# Antibody Fv mutants against a Streptomyces phosphopantetheine-binding protein

The site on this Streptomyces phosphopantetheine-binding protein mixes exposed hydrophobic side chains with charged ones, mostly acidic, across helices and loops. An antibody must cover the former without stripping water from the latter and leaving them unpaired. All structures and binding outcomes here are computational predictions, not laboratory measurements.

Target sequence: MGTAECLEVVLAAASEIFGTKVSAADNFFDLGGNSLVAVQLTAQLEEHLSKEVDNIDLLSAQNFEEFSMRLTE

Starting Fv: VH: QVQLQESGPGLVKPSETLSVTCTVSGGSVSSGKYLWGWIRQPPGKGLEWIGSIFRGEFTFYNPSLKSRVTISVDTSKNQFSLKLSSVTAADTAVYYCARIEQYRSSPSSYIGTFDFQHWGQGTLVTVSS VL: DIQMTQSPSTLSASVGDSVTITCRASQSVRRGVAWYQQKPGKAPKLLIYKASNLMSGVPSRFSGSGSGTEFTLTISSLQPDDFATYYCQQNSKSLWTFGQGTKLEIK

Computed backbone of the complex, before any changes:
Amino acid sequence: MGTAECLEVVLAAASEIFGTKVSAADNFFDLGGNSLVAVQLTAQLEEHLSKEVDNIDLLSAQNFEEFSMRLTE
Amino acid sequence: QVQLQESGPGLVKPSETLSVTCTVSGGSVSSGKYLWGWIRQPPGKGLEWIGSIFRGEFTFYNPSLKSRVTISVDTSKNQFSLKLSSVTAADTAVYYCARIEQYRSSPSSYIGTFDFQHWGQGTLVTVSS
Amino acid sequence: DIQMTQSPSTLSASVGDSVTITCRASQSVRRGVAWYQQKPGKAPKLLIYKASNLMSGVPSRFSGSGSGTEFTLTISSLQPDDFATYYCQQNSKSLWTFGQGTKLEIK
């Protein structure tokens, strides 16, 4: 899966969970992310991407673009 | 800069709960920039990471200890604590707290590393009858 | 989880020697390796992060290299202050592990 495709999946999942349009430059915590949202998002991404998603990669990313880049590495 | 100091019970009886507290000065335990971790070292042996906490909420535990470990934060005292239940003599060790730095090498590099930059001096906890 | 294996366990050397300590990861950790120095009764001190980046204040005779599964710490022109125990640590994922340590002793 390419980086651009991964980002599209991440933003779609995040937009659904946060209930608003999420952009590549948005930060998880700035949108109101918490531990429940983190579990929901990573679980949905693991299912869609068929791979493990480490919570620390989401929580430590400056924005969703950085997070998606970590997922493709 | 940041200073960390452990305080612990010195002696704990087998089957009881070991509790150590880290007092932080020069920084906030709820900072979004750092993780706060516990590492132990049995006398004469190597280092073992126990667990870490991020933003006072997100915990990461060594799988070998996960069932017995709780790490928590008291933001009013700027402290974070370790509880280890059901201890045995194998849990005798020097317990260290540390601040974990998140390094990003450049804006074009998204692979960060987590390094134990600031350590407390350690506190020995002995498990003995 | 990822096992980190250091070799040798003990290394004897003289002042002025150059030594190399190796660390092998059970699976790729890319460049997510740190090296620590520890002296008796003291907390470990971070020397090198991200395989090869020297921490501020660490003498240039310390160097690190490696990527993937094989990593080295090299200390050139050993000084008396360098006789200590050294640990590698992987930190490329959330479940961090240390190597078992290498004790560098004066010959």
């Amino acid at each position: 899966m390419g980086t651009a495709e991964c980002l599209e999946v991440v933003l779609a999942a995040a937009s659904e969970i946060f209930g608003t349009k999420v952009s590549a430059a948005d930060n998880f915590f700035d949108l109101g992310g918490n531990s429940l949202v983190a579990v929901q998002l990573t679980a949905q991404l693991e299912e869609h991407l068929s791979k493990e998603v480490d919570n620390i990669d989401l929580l430590s990313a400056q924005n969703f673009e950085e997070f998606s880049m970590r997922l493709t590495e | 800069q940041v200073q960390l100091q452990e305080s612990g019970p010195g002696l704990v009886k087998p089957s009881e709960t070991l509790s150590v507290t880290c007092t932080v000065s020069g920084g906030s335990v709820s900072s979004g920039k750092y993780l706060w971790g516990w590492i132990r070292q049995p006398p004469g042996k190597g280092l073992e990471w126990i667990g870490s906490i991020f933003r006072g909420e997100f915990t990461f535990y060594n799988p070998s200890l996960k069932s017995r470990v709780t790490i928590s934060v008291d933001t009013s005292k700027n402290q974070f604590s370790l509880k280890l239940s059901s201890v045995t003599a194998a849990d005798t060790a020097v317990y260290y707290c540390a601040r974990i730095e998140q390094y990003r090498s450049s804006p074009s590099s998204y692979i960060g590393t987590f390094d134990f930059q600031h350590w407390g001096q350690g506190t020995l906890v002995t498990v003995s009858s | 989880d990822i096992q980190m294996t250091q070799s040798p366990s003990t290394l004897s050397a003289s002042v002025g020697d150059s030594v190399t300590i190796t660390c092998r990861a059970s699976q790729s950790v890319r460049r997510g390796v740190a090296w620590y120095q520890q002296k008796p009764g003291k907390a470990p001190k971070l020397l090198i992060y991200k395989a090869s980046n020297l921490m501020s204040g660490v003498p240039s005779r310390f160097s690190g290299s490696g990527s993937g599964t094989e990593f080295t710490l090299t200390i050139s022109s050993l000084q008396p202050d360098d006789f200590a125990t050294y640990y590698c640590q992987q930190n490329s994922k959330s479940l961090w592990t240390f190597g078992q340590g290498t004790k560098l002793e004066i010959k």

Numbering is sequential along each chain. Antibody residues are marked HC (heavy chain) or LC (light chain), and unmarked residues belong to the target. Each mutant is made from, and compared with, the template: the best design so far, initially the starting Fv.

## HC Q102L

HC Gln102, in CDR-H3, only grazes Ser60. The Q102L mutant's predicted affinity for the target decreases. The model cannot place it reliably, and so faint an original contact does not explain the loss.

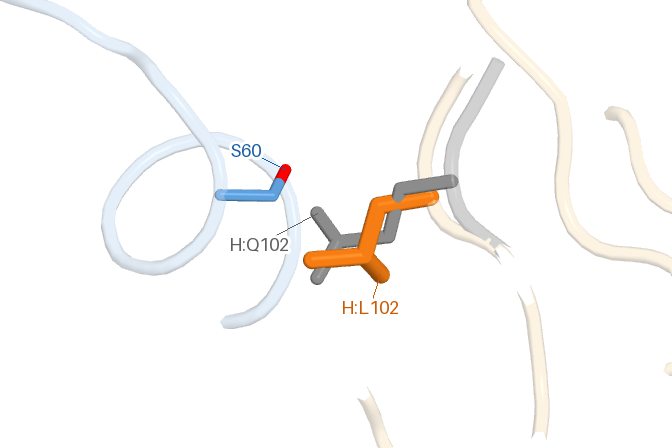
HC Q102L near Ser60, laid onto the template's pose, with the old side chain gray, the new one orange and target residues blue. Each close-up shows one of several predicted models, with close polar atoms joined by dashes; some don't hold up in repeat predictions, and the text doesn't count them.

## HC F54Y + E57K

In CDR-H2, HC Phe54 rests against Phe29 and Leu59, while HC Glu57 hydrogen-bonds to the side chain and backbone of Ser35. Carrying both changes, the modelled complex appears less stable than the template's. Its arrangement is uncertain. A hydroxyl may suit the hydrophobic patch poorly, or lysine may fail to replace a hydrogen-bond acceptor.

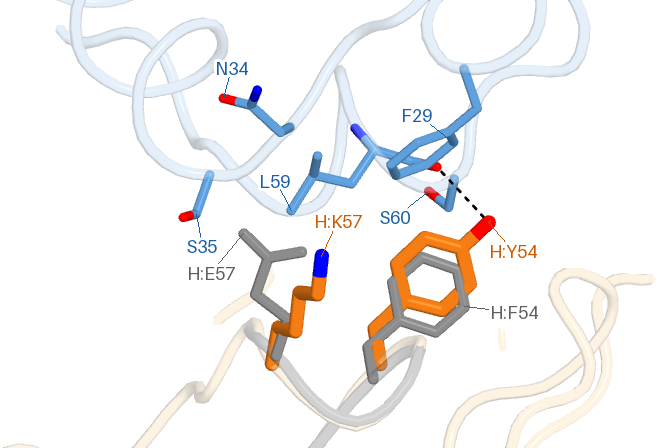
HC F54Y + E57K with Phe29, Ser35 and Leu59.

## HC E57Y + R104I + LC R30E

HC Glu57 bonds to Ser35, HC Arg104 pairs with Glu66 while lying near Arg70, and LC Arg30 forms a salt bridge and a hydrogen bond with Glu73. Predicted binding worsens, and no dependable pose emerges. Removing cationic partners and adding a carboxylate beside Glu73 plausibly both cost something.

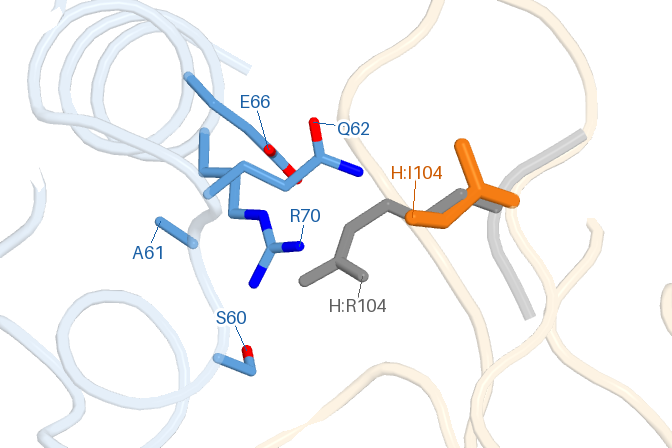
HC R104I near Glu66 and Arg70, laid onto the template's pose.

## LC S94T

LC Ser94, in CDR-L3, hydrogen-bonds to Asp54 through its backbone and side chain and touches Ile56. The predicted advantage in binding goes to the template. The mutant's placement is unresolved. Threonine keeps the hydroxyl, so its added methyl may crowd the site or alter the loop.

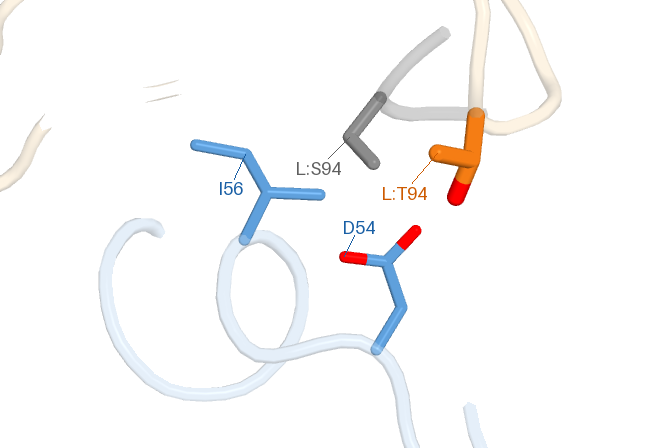
LC S94T beside Asp54 and Ile56, laid onto the template's pose.

## HC R55S + R104N + Y110L

HC Arg55 lies against Phe29, HC Arg104 pairs with Glu66, and HC Tyr110 touches Met69. The mutant's predicted affinity decreases, with no trustworthy pose. Shorter side chains and reduced positive charge could both contribute, but the changes cannot be separated.

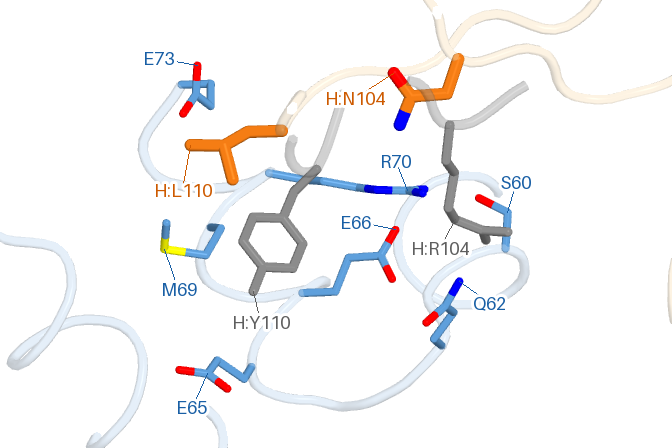
HC Y110L + R104N near Glu66 and Met69, laid onto the template's pose.

## LC S94R

This change again replaces LC Ser94, the partner of Asp54 and Ile56. Carrying S94R, the modelled complex appears less stable than the template's and has no well-defined geometry. Arginine would complement aspartate in charge, but together with threonine it suggests that this position has little spare room.

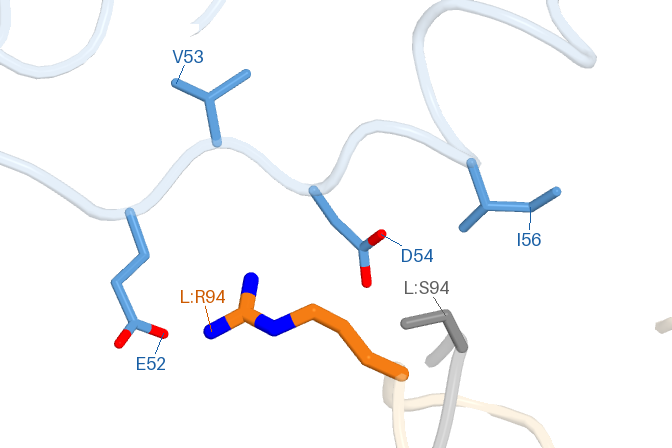
LC S94R beside Asp54 and Ile56, laid onto the template's pose.

## HC F58M + R104N + F114N

HC Phe58 spans Phe29, Asn34, Ser35 and Leu59, HC Arg104 pairs with Glu66, and HC Phe114 covers Ile56 and Ser60. Binding is predicted to worsen. The model offers no reliable complex, possibly because both aromatic covers and a salt bridge are removed together.

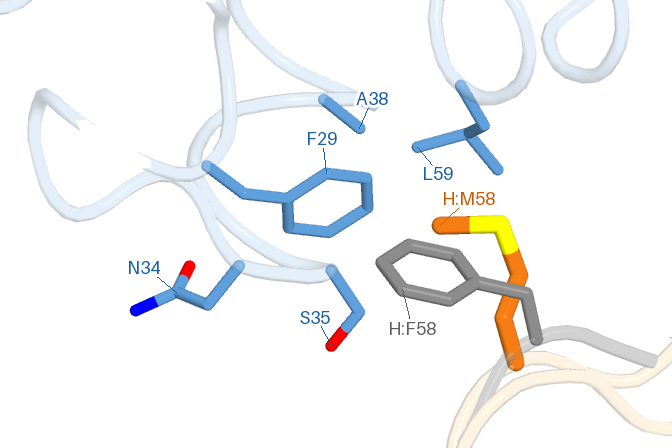
HC F58M near Phe29, Ser35 and Leu59, laid onto the template's pose.

## HC F58L + Y110R

HC Phe58 sits against the patch around Phe29 and Leu59, and HC Tyr110 meets Met69. In predicted binding, the template has the advantage. The new contacts are uncertain. Leucine, like methionine, may cover this patch less well than a flat ring, although neither is tested alone.

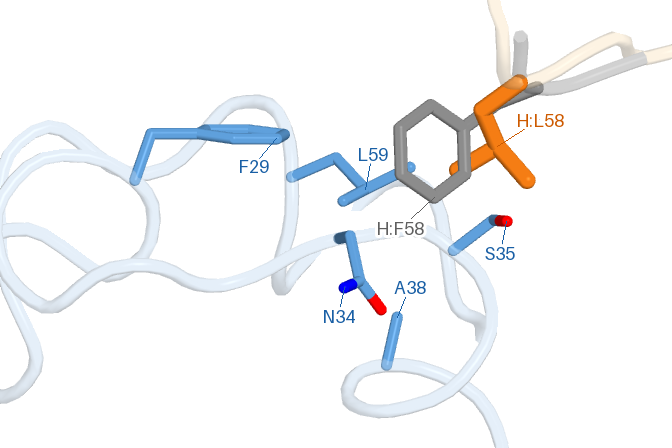
HC F58L with Phe29, Ser35 and Leu59.

## HC Y110K

HC Tyr110 contacts Met69 from CDR-H3. The mutant's predicted affinity is roughly maintained, and the template stays. HC Lys110 still touches Met69, presumably through its methylene groups, so a ring seems dispensable here. Elsewhere, LC Trp96 reaches Ile56 and HC Glu57 loses its bond to the Ser35 backbone.

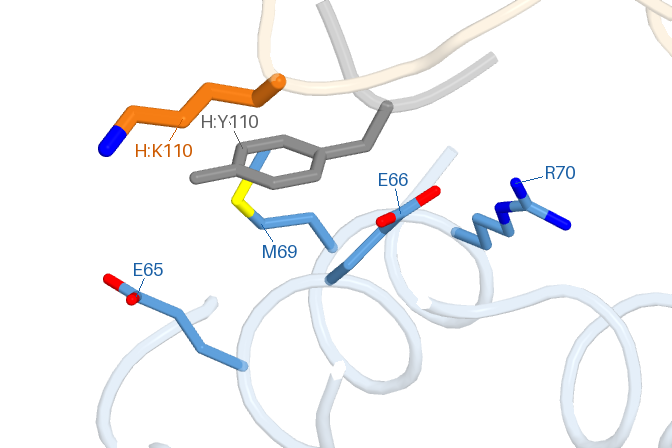
HC Y110K with Glu66, Met69 and Arg70.

## HC E57W + Y110F

HC Glu57 hydrogen-bonds to Ser35, and HC Tyr110 lies against Met69. Carrying these changes, the modelled complex appears less stable than the template's, and its pose is doubtful. Since HC position 110 tolerates even lysine, the bulky tryptophan replacing a hydrogen-bond acceptor is the likelier cause.

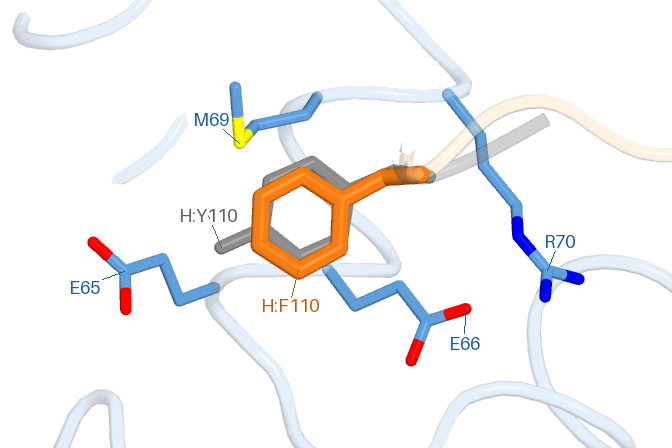
HC Y110F with Glu66, Met69 and Arg70.

## HC Q102R + LC N91R + K93H

HC Gln102 only brushes Ser60, LC Asn91 has no persistent target contact, and LC Lys93 grazes Asp54. Predicted binding improves, and this mutant becomes the template.

The pose shifts. LC Arg91 forms salt bridges with Asp54 and Asp57. LC His93 hydrogen-bonds to Glu46, lies against Glu52, and bonds through its backbone to Glu52 and Asp54. HC Arg102 meets Arg70 despite their like charges. HC Phe54 gains Ser60, and HC Ser109 and HC Tyr110 bond to Glu73, while HC Glu57 leaves Ser35. Pairing the acidic cluster from previously idle positions probably drives the gain, though no single change can be credited.

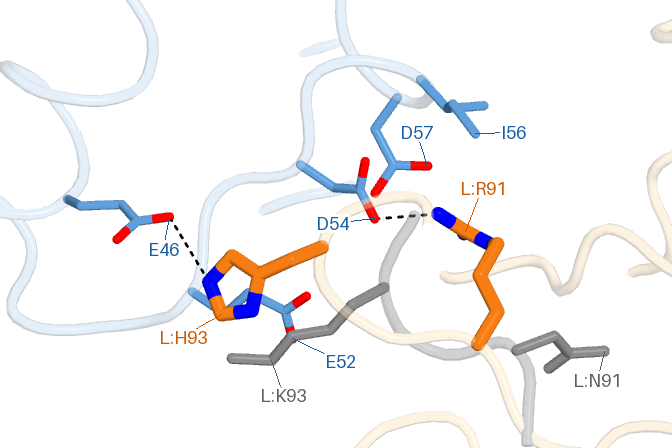
LC K93H + N91R with Glu46, Glu52, Asp54 and Asp57, the old binder laid onto the new pose.

## HC I111Y

HC Ile111 touches Glu73 and hydrogen-bonds to it through its backbone. The predicted advantage goes to the mutant, which is carried forward. HC Tyr111 still touches Glu73, but the hydrogen bonds to that residue from HC positions 109 to 111 disappear. HC Tyr110 gains Glu66, and LC Arg30 approaches the like-charged Lys51. These contacts do not readily explain the gain.

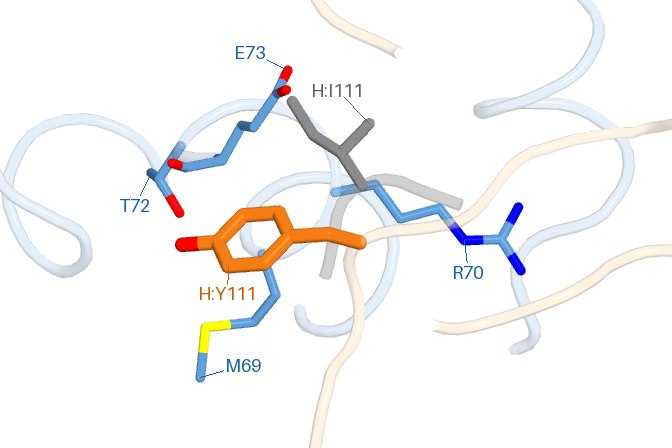
HC I111Y with Met69, Arg70 and Glu73.

## HC R102K + LC S92K + S94F

HC Arg102 lies against Arg70, LC Ser92 skims Glu52 and Asp54, and LC Ser94 hydrogen-bonds to Asp54 and the Ile56 backbone. The mutant's predicted affinity decreases sharply, and it cannot be placed with confidence. Phenylalanine at LC position 94 fits the pattern of poorly tolerated larger residues, but either lysine may contribute.

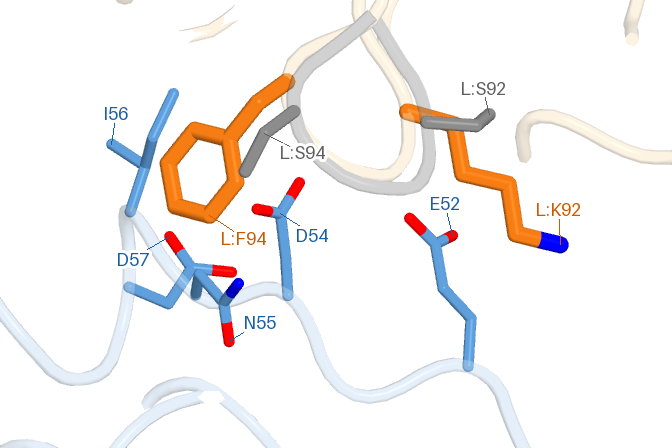
LC S94F + S92K near Glu52, Asp54 and Ile56, laid onto the template's pose.

## HC F60W + Y110S + LC R91N

HC Phe60 touches Asn55 and Ile56, HC Tyr110 covers Glu66, Met69 and Arg70, and LC Arg91 pairs with Asp54 and Asp57. Carrying these changes, the modelled complex appears far less stable than the template's.

In a shifted pose, HC Trp60 bonds to Asn55 and meets Ile56 and Leu59, but HC Ser110 and LC Asn91 make no lasting contact. HC Arg102 moves from Arg70 to Ser60, and LC Arg31 loses its salt bridge with Glu52. The lost ion pairs probably outweigh the new contacts, although the reversion of LC Arg91 is not isolated.

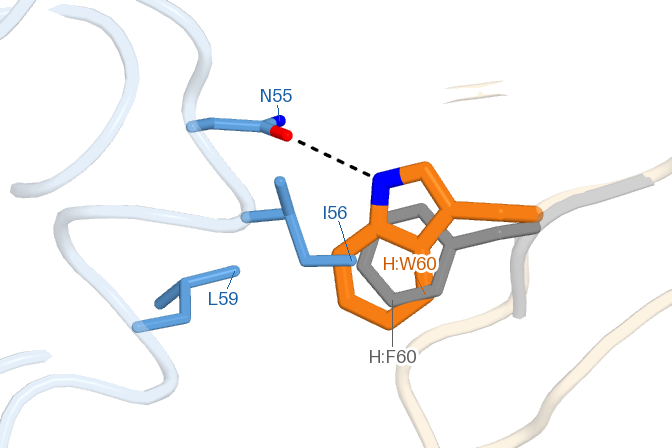
HC F60W with Asn55, Ile56 and Leu59, the old binder laid onto the new pose.

## HC Y110F + LC V29I

HC Tyr110 lies across Glu66, Met69 and Arg70, whereas LC Val29, in CDR-L1, has no stable target contact. Predicted binding improves, and both changes enter the template. HC Phe110 keeps Glu66 and Met69. LC Ile29 stays off the target, but LC Arg30 gains a hydrogen bond to the Glu52 backbone and LC Ser92 settles against Glu52. Isoleucine may adjust the light-chain loops indirectly, though its effect cannot be separated from that of the lost hydroxyl.

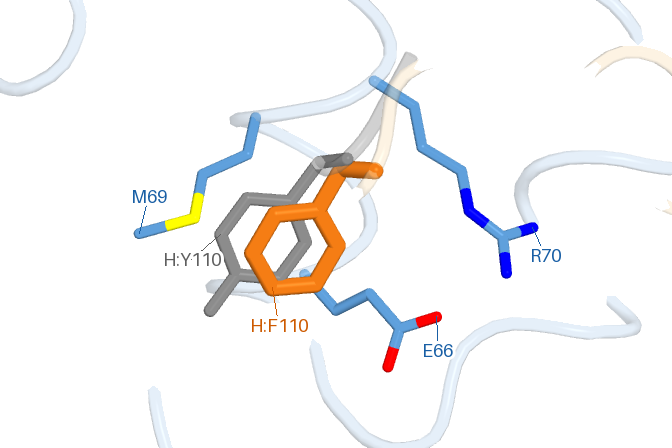
HC Y110F with Glu66, Met69 and Arg70.

## HC F60V + LC S94W

HC Phe60 and LC Ser94 both touch Ile56, and the serine also bonds to Asp54. The template holds a large predicted advantage. The mutant has no credible pose. Valine may uncover Ile56, while tryptophan probably crowds the space that serine fits.

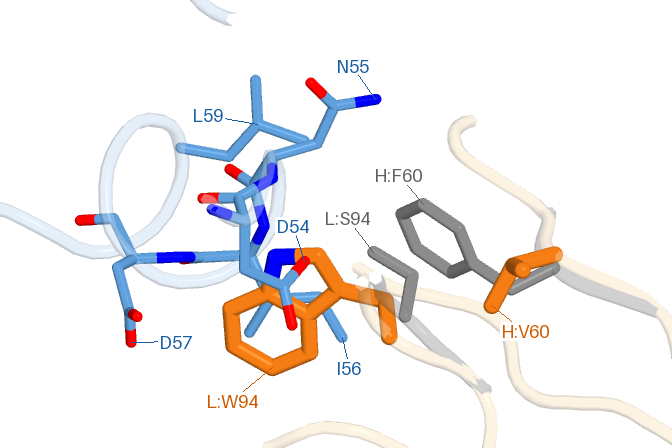
LC S94W + HC F60V around Asp54 and Ile56, laid onto the template's pose.

## HC Y111R + F114Y

HC Tyr111 touches Glu73, and HC Phe114 rests on Ile56. The mutant's predicted affinity decreases greatly. HC Arg111 contacts Glu73, with a backbone hydrogen bond, but comes close to Lys51. HC Tyr114 keeps Ile56 and bonds to Ser60 and Arg70. Hydrophobic contacts grow elsewhere, yet LC Arg30 and LC Ser92 both lose Glu52. Charge repulsion and this loosened light-chain grip may outweigh the added bonds.

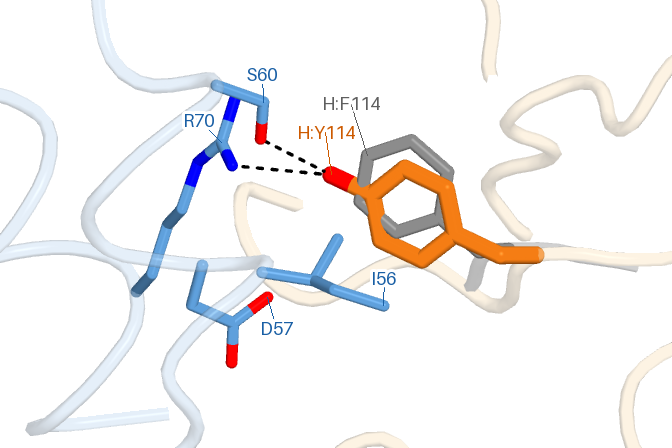
HC F114Y with Ile56, Ser60 and Arg70.

## HC Y111H

The target contact of HC Tyr111 is Glu73. Carrying Y111H, the modelled complex appears more stable than the template's, and the change is kept. HC His111 makes no consistent target contact, so direct interactions do not explain the gain. An effect on the shape of CDR-H3 is possible.

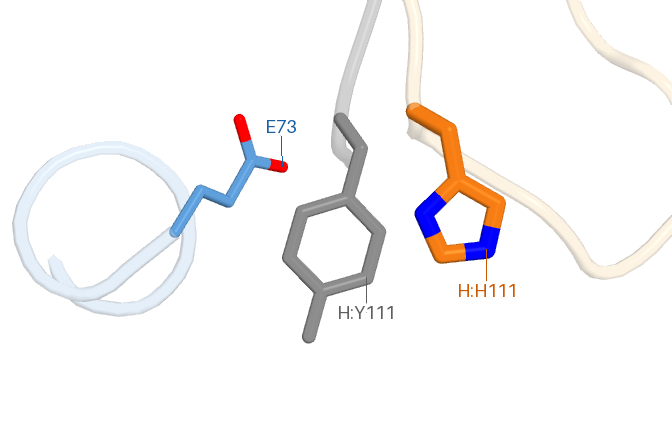
HC Y111H near Glu73.

## What the predictions favor at this site

The best design carries HC Q102R + Y110F + I111H and LC V29I + N91R + K93H. Its interface is modelled with confidence, and its predicted binding is far better than that of the starting Fv.

Final Fv: VH: QVQLQESGPGLVKPSETLSVTCTVSGGSVSSGKYLWGWIRQPPGKGLEWIGSIFRGEFTFYNPSLKSRVTISVDTSKNQFSLKLSSVTAADTAVYYCARIERYRSSPSSFHGTFDFQHWGQGTLVTVSS VL: DIQMTQSPSTLSASVGDSVTITCRASQSIRRGVAWYQQKPGKAPKLLIYKASNLMSGVPSRFSGSGSGTEFTLTISSLQPDDFATYYCQQRSHSLWTFGQGTKLEIK

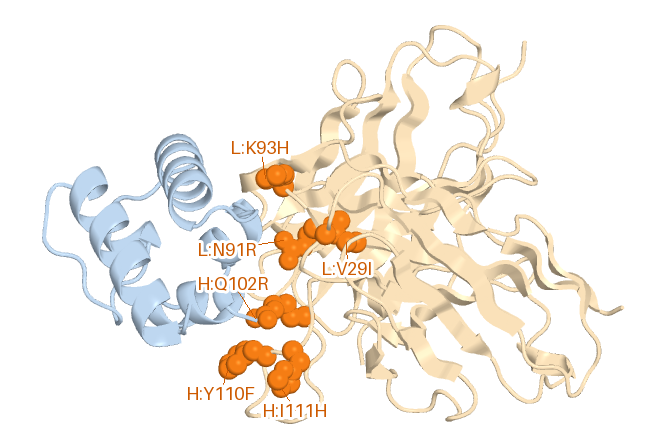
The final complex, with the target pale blue, the binder pale orange and side chains that differ from the start as orange spheres.

The predictions favor hydrophobic, largely aromatic cover for the target's nonpolar patch. HC Leu35, HC Phe60, HC Phe114 and LC Trp96 surround Ile56. HC Phe54 and HC Phe58 cover Leu59, and HC Phe58 joins HC Arg55 against Phe29.

The adjoining acidic cluster is best met with well-placed cations and hydrogen-bond donors. LC Arg91 pairs with Asp54 and Asp57, LC Arg30 with Glu52, and LC Arg31 with Glu52 and Asp57, while LC His93 bonds to Glu46. HC Arg102 pairs with Glu73 despite neighboring Arg70. LC position 94 favors a small serine bonded to Asp54, since every mutant that enlarges it is predicted to bind worse.

The predictions argue against shrinking the phenylalanines or removing the light-chain arginines, though that evidence comes from combined changes. They also caution against adding positive charge where space is tight or Lys51 is near. HC positions 110 and 111 end as phenylalanine and histidine without steady target contacts, so adding contacts there need not improve predicted binding.